The target is the ECF RNA polymerase sigma factor SigW from Chloroflexota: MTEAQAIQRLKKGDIGGMEELVVLHQQNALRVACLITRDEEMAKDAVQETFLRIYQRIRYFDESKPFEPYLLRSVVNTAINLAEKRSKEVGLEEDLPPVDMQLLFLRATSTEDLVEYRQLKQEILDGISRLAPRERAVIIERYYLDLSEKEMAEKHDVAPGTVKWLLNVARKKLRTFMGKESDPS

The starting design is a 67-residue minibinder: MSFLRAAFEAFRSMDDDDDDDDDDADLLLSILISGVFGPKSGKKVQKKISKLTKKDNPKFEELRKLL

Here is the predicted structure of the unmutated complex.
């Protein structure tokens, strides 16, 4: 069943359409959610909540637009909300172990990964994990989801200059974290 | 060694004070993340690399040599 057919079935209330969309997108949605939440269980919750929301709202989805960006933008929003809510309950996110993000990316990457790509991937993931949740979200939206600055400004209901500033701040922090040796703490 | 490793090193070394470098840093990070985490298809990464080769930035000269 094609993605387009699955969406059409889902718009008509056929739950088989949602099952196909989950099969097609679940792994990428989990990867994106986990980059933000830094917690596999919270990432699963974010993805599950996102699919439930899509089920309720699919009749409003414009089929002339790509579905996966629509899905992943909703995943990011949900994951940010959950991650910020946990930060208020538990304190600073730095108290959480960062290891699960590495495993999720390694498992989701093809078996053709080279040692060089694995080492680079780890260095970049370590830098991203040191960013605050909002900083992680804008890096993921811009560079992993390939959203334009204009699209991000619309999503966040801010001026395009605000998005450019946020990205500049996040990139500078990421550059700093990538330039440091691993800290034993 | 690899092009992506060189791009990573170039990104780390970029100057924060130059407005032109902001657009170049954006492009370079886009190439890095697409190349490391994206699908193994080269089409998106190739388009971004092509855009990089047209930029007039001295830090990109070494990257162009690796292509």
């Amino acid at each position: 069943m094609t993605e387009a057919q699955a969406i059409q079935r889902l718009k008509k209330g056929d739950i088989g359409g949602m099952e196909e969309l989950v099969v097609l997108h679940q792994q990428n949605a989990l990867r994106v959610a986990c980059l933000i939440t830094r917690d596999e269980e919270m990432a699963k919750d974010a993805v599950q909540e996102t699919f439930l929301r899509i089920y309720q709202r699919i009749r409003y989805f414009d089929e002339s637009k790509p579905f996966e960006p629509y899905l992943l933008r909703s995943v990011v929003n949900t994951a940010i909300n959950l991650a910020e809510k946990r930060s208020k309950e538990v304190g600073l996110e730095e108290d959480l172990p960062p290891v699960d993000m590495q495993l999720l990316f390694l498992r989701a990457t093809s078996t053709e990964d080279l040692v060089e790509y694995r080492q680079l991937k780890q260095e970049i993931l370590d830098g991203i994990s040191r960013l605050a949740p909002r900083e992680r979200a804008v890096i993921i939206e811009r560079y992993y989801l390939d959203l334009s600055e204009k699209e991000m400004a619309e999503k966040h209901d801010v001026a395009p200059g605000t998005v450019k500033w946020l990205l500049n701040v996040a990139r500078k922090k990421l550059r700093t974290f990538m330039g440091k040796e691993s800290d034993p703490s | 060694m690899s092009f992506l490793r060189a791009a990573f090193e170039a990104f780390r070394s970029m100057d924060d004070d130059d407005d032109d470098d902001d657009d170049d840093a954006d492009l370079l990070l886009s190439i890095l993340i697409s190349g490391v985490f994206g699908p193994k298809s080269g089409k998106k990464v190739q388009k971004k690399i092509s855009k990089l080769t047209k930029k007039d930035n001295p830090k990109f000269e070494e990257l162009r040599k690796l292509l």

The site is mostly helical. The binder's first two helices cover nonpolar and aromatic target residues, including L120, I124, Y143, Y144 and M178, with charged ones such as E123, R142 and R171 nearby. All structures and outcomes here are predicted, not measured. Mutations are always in the binder, and each design is built on and compared with the working design, the best so far.

## Design 1

This design changes F to V at position 8, F to I at 11, R to T at 12 and V to I at 36. It comes out behind in the prediction. Binder F8 lay against the target's L120, E123, I124 and M178, whereas valine only grazes M178. Losing the ring plausibly hurts, though the other mutations may contribute.

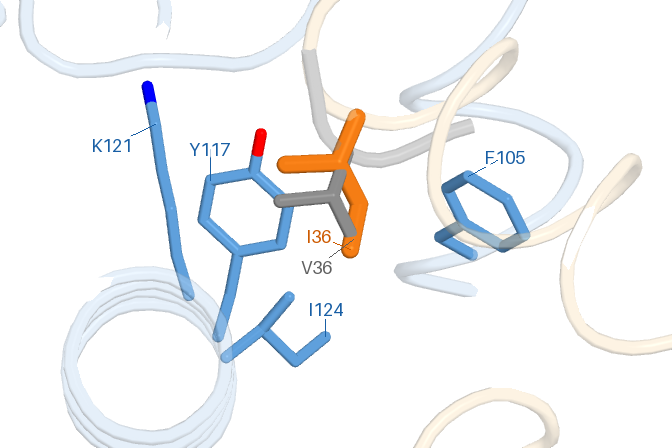
V to I at position 36 near target Y117, K121 and I124, with the old side chain gray, the new orange and target residues blue. Here and below, any dashes link polar atoms that lie close in one sampled model; the description keeps to bonds found in a majority of the models.

## Design 2

With R to H at position 5, the design falls behind in the prediction. The salt bridge to target E123 disappears, and histidine just brushes E116 and L120. Other salt bridges form elsewhere, so the contacts leave the cause unclear.

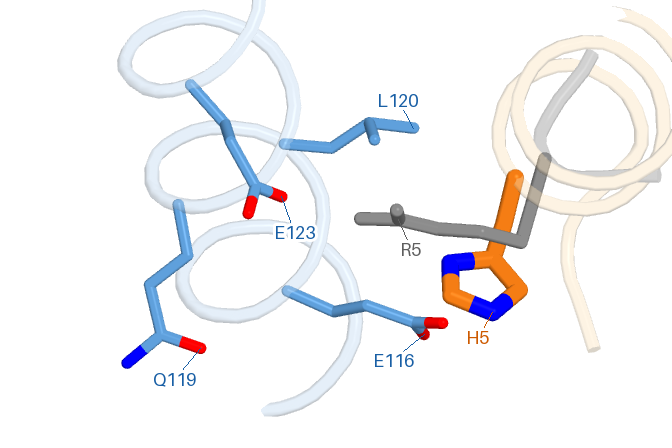
R to H at position 5, with target E116, L120 and E123.

## Design 3

Here L becomes F at position 4, R becomes D at 5, A becomes R at 25 and I becomes L at 33. The prediction puts this design behind. The binder shifts: its R25 sits near the like-charged target R171, and its L33 keeps target Y143 but loses Y144. Either could be costly.

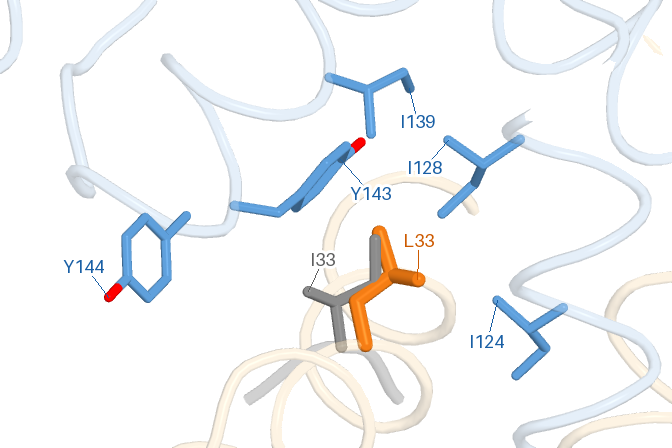
I to L at position 33, with target I139, Y143 and Y144.

## Design 4

K to R at position 40 comes out about level. The lysine had no stable partner, and arginine pairs with target E68. This loop salt bridge brings no clear predicted gain.

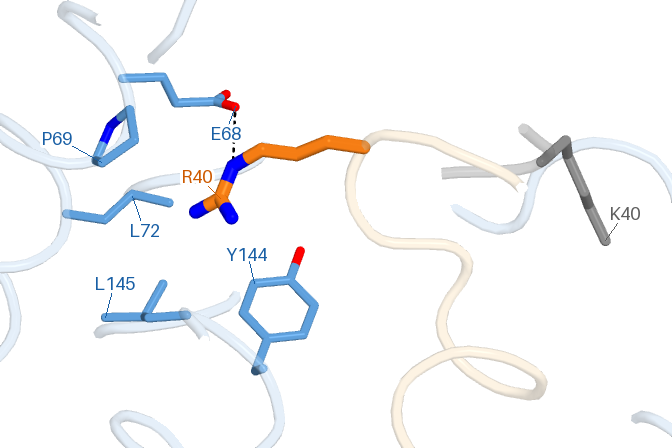
K to R at position 40, with target E68, Y144 and L145.

## Design 5

I to P at position 33 lands far behind in the prediction. Isoleucine rested on the target's Y143 and Y144; with proline, the binder cannot be placed reliably. Proline lacks the backbone NH that a helix needs, so it probably disrupts the second helix.

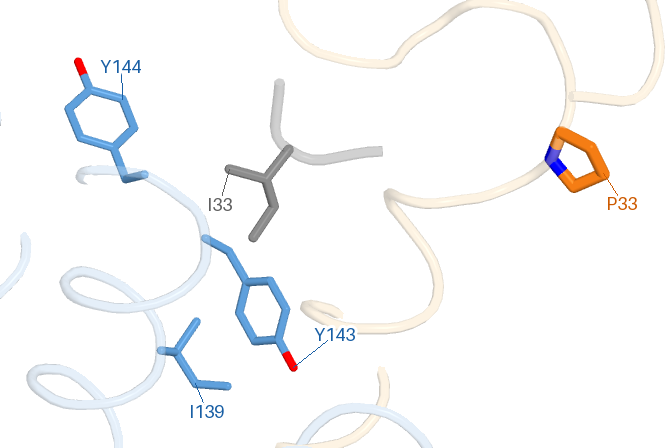
I to P at position 33, overlaid on the earlier pose, with target I139, Y143 and Y144.

## Design 6

After L to E at position 29, the design comes out far behind. Leucine nestled among the target's Y143, R171 and L174, and glutamate yields no trustworthy pose. Burying a charge there is probably too costly, even beside an arginine.

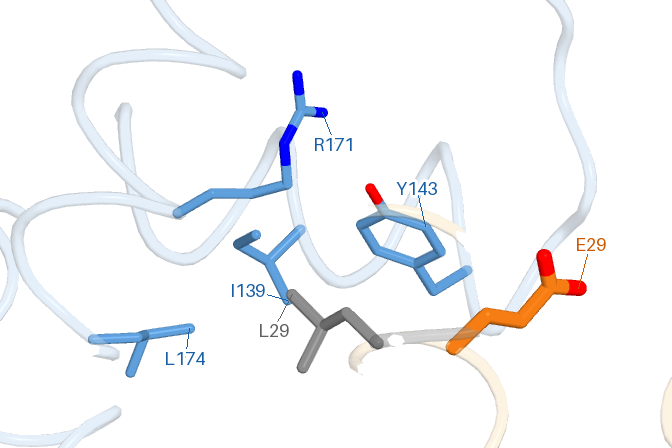
L to E at position 29, with target Y143, R171 and L174.

## Design 7

R to M at position 5 leaves the prediction essentially unchanged. Methionine gives up the salt bridge to target E123 and leans on L120. The bridge therefore seems dispensable, and its loss alone cannot explain histidine's result.

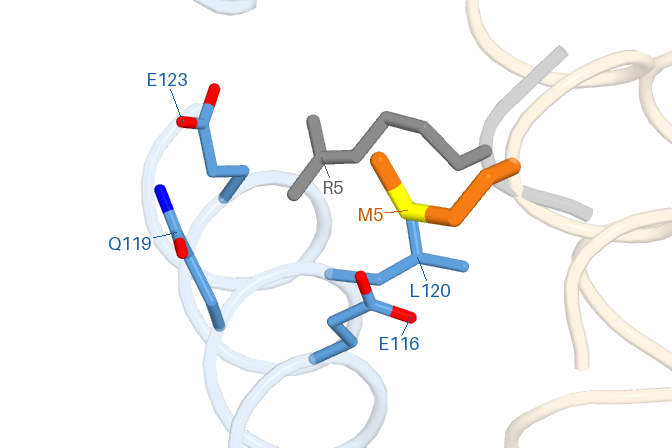
R to M at position 5, with target L120 and E123.

## Design 8

The mutations are L to M at position 4, D to K at 16, D to Y at 23 and A to W at 25. Together they come out roughly even. Salt bridges to the target's R175 and K164 vanish, while the tryptophan settles against R175 in a shifted pose. Gains and losses may cancel.

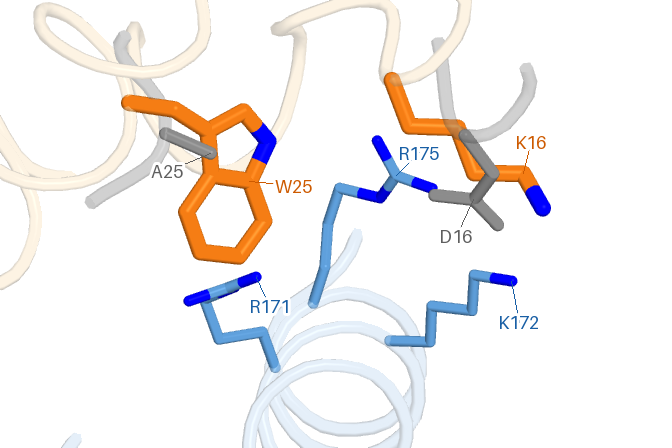
D to K at position 16 and A to W at 25, with target R171, K172 and R175.

## Design 9

F to E at position 37 finishes about level with the working design. The ring touched the target's K121, I124, L125 and Y144. Glutamate keeps Y144 and forms a salt bridge with target R31, which may offset the lost packing.

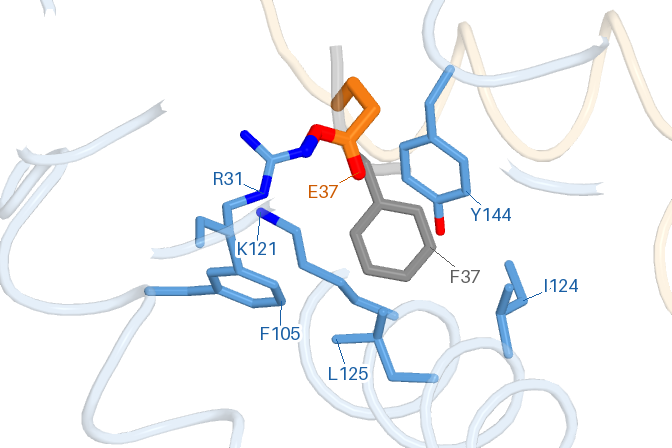
F to E at position 37, with target R31, I124, L125 and Y144.

## Design 10

This design changes R to L at position 12, S to E at 13, D to K at 15 and V to L at 36. It comes out ahead in the prediction and becomes the working design, with all four mutations carried forward. Binder L12 trades a backbone hydrogen bond to target M178 for packing across R175, M178 and G179. Binder L36 reaches target Y117 in place of I124, while positions 13 and 15 make little or no contact. Better nonpolar fit is a plausible cause, but no mutation is tested alone.

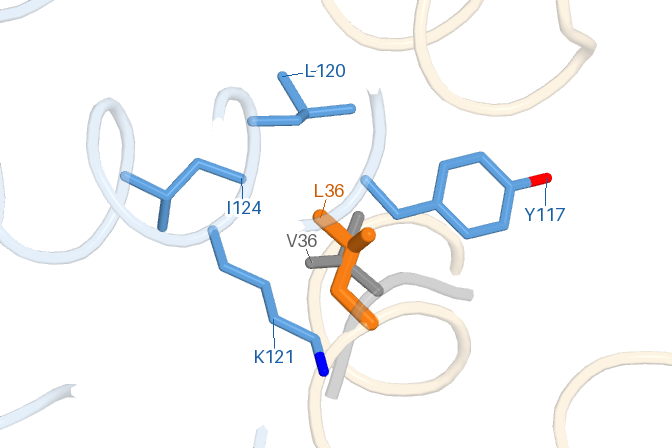
V to L at position 36, with target Y117, L120, K121 and I124.

## Design 11

Combining L to K at position 4, M to Q at 14, K to A at 15 and K to R at 40 leaves the design behind in the prediction. Binder R40 again pairs with target E68, but salt bridges to E116 and K164 are lost, and binder L36 moves off target Y117. The contacts single out no culprit.

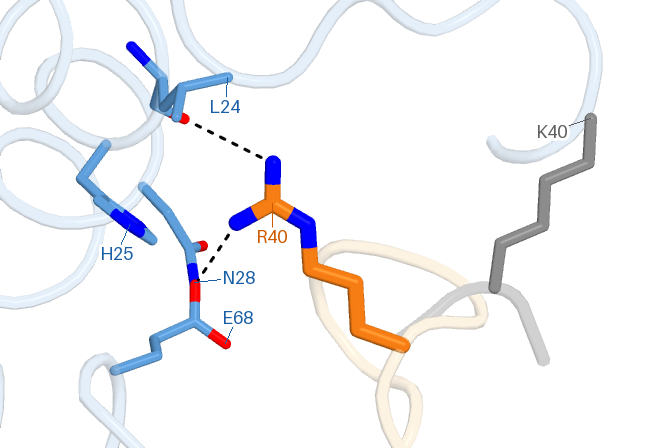
K to R at position 40, with target H25, N28 and E68.

## Design 12

Next come K to L at position 15, I to V at 33, K to E at 40 and K to L at 44. The prediction barely moves. In a shifted pose, binder V33 keeps target Y143 but loses Y144, which binder L44 now touches, perhaps compensating. Binder E40 is tolerated here despite lying near the like-charged target E68.

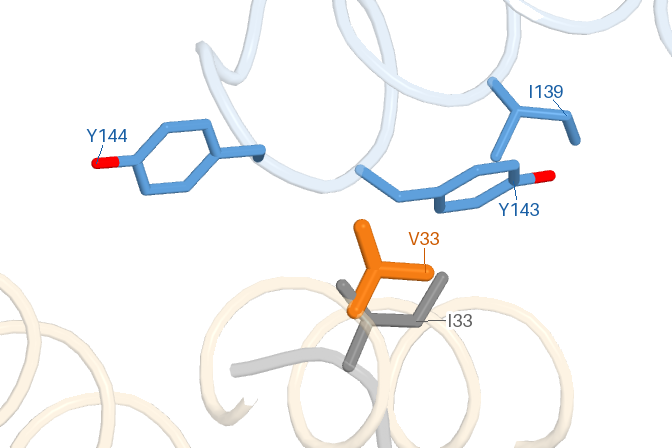
I to V at position 33, with target I139, Y143 and Y144.

## Design 13

This design takes L to I at position 4, D to F at 22, L to M at 29 and F to N at 37, and comes out behind. Methionine keeps leucine's partners, but binder F22 replaces a salt bridge to target R171 with packing. Asparagine hydrogen-bonds to target Y144 while abandoning F105, K121, I124 and L125. Unlike glutamate, it gains no salt bridge in exchange, though blame cannot be assigned within the group.

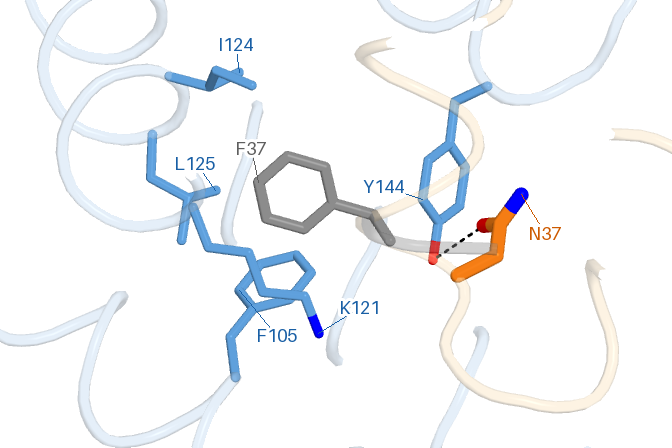
F to N at position 37, with target F105, I124, L125 and Y144.

## Design 14

For R to T at position 5, the prediction is about even. Threonine loses the salt bridges to target E116 and E123 and only skims Y117 and L120. Again, the charge seems optional.

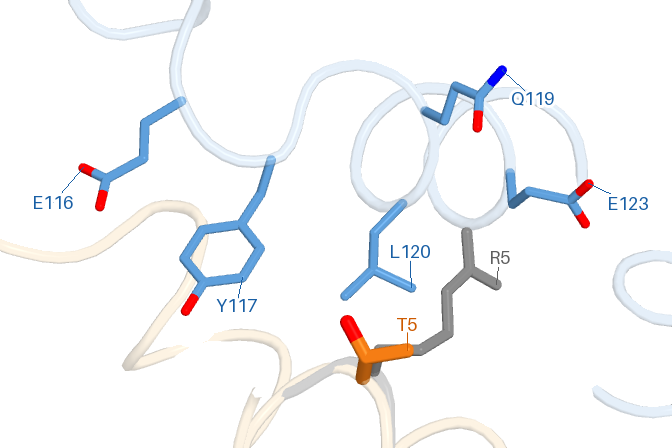
R to T at position 5, with target E116, L120 and E123.

## Design 15

G to F at position 35 comes out ahead in the prediction and is kept. Glycine made no lasting contact, whereas the ring lies against the target's Y117, L120 and K121. Binder L32 and I33 also gain contact with target I124 and I128, respectively. Covering more nonpolar surface likely helps, and replacing glycine may steady the helix.

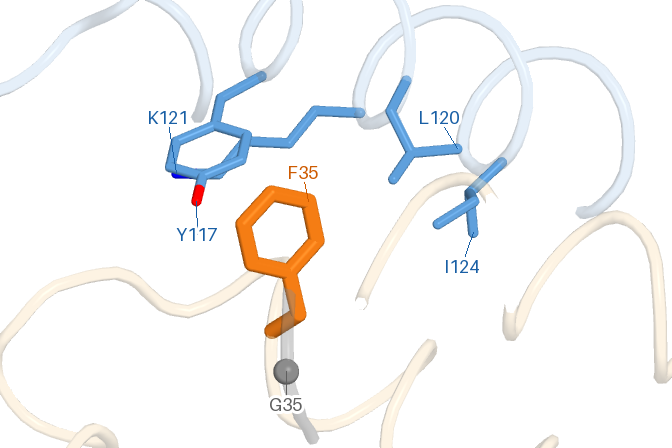
G to F at position 35, with target Y117, L120, K121 and I124.

## What the predictions favor

Design 15 is the best overall, ahead of the start and with a confidently predicted interface: MSFLRAAFEAFLEMKDDDDDDDDDADLLLSILISFLFGPKSGKKVQKKISKLTKKDNPKFEELRKLL

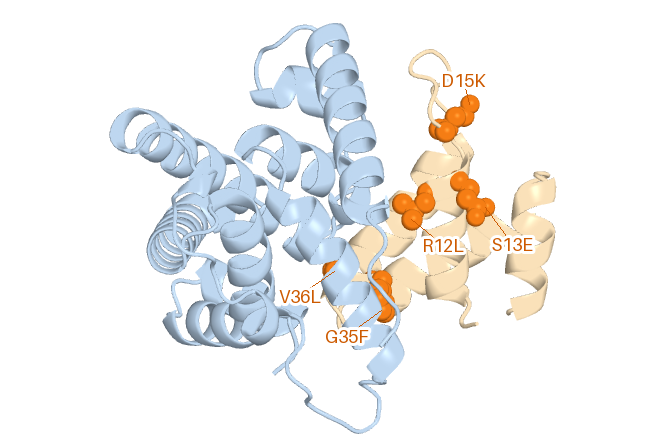
The final complex, with the target pale blue, the binder pale orange and side chains that differ from the start as orange spheres.

The predictions favor a broad nonpolar face on the binder's second helix. Single mutations give the clearest evidence: leucine at 29 against target Y143 and L174, a helix-compatible nonpolar residue at 33 against Y143, and phenylalanine at 35 against Y117, L120 and K121. Grouped mutations suggest keeping phenylalanine at 8 and 11 and leucine at 12 around target M178, with leucine at 36 beside K121.

Binder D26 pairs with target R142 and R171 in both the first and final models, but is never varied. Position 37 accepts phenylalanine or glutamate, and the extra salt bridge from arginine at 40 adds little. Position 5 tolerates arginine, methionine or threonine, though histidine fares worse. Above all, the predictions argue against glutamate at 29 and proline at 33.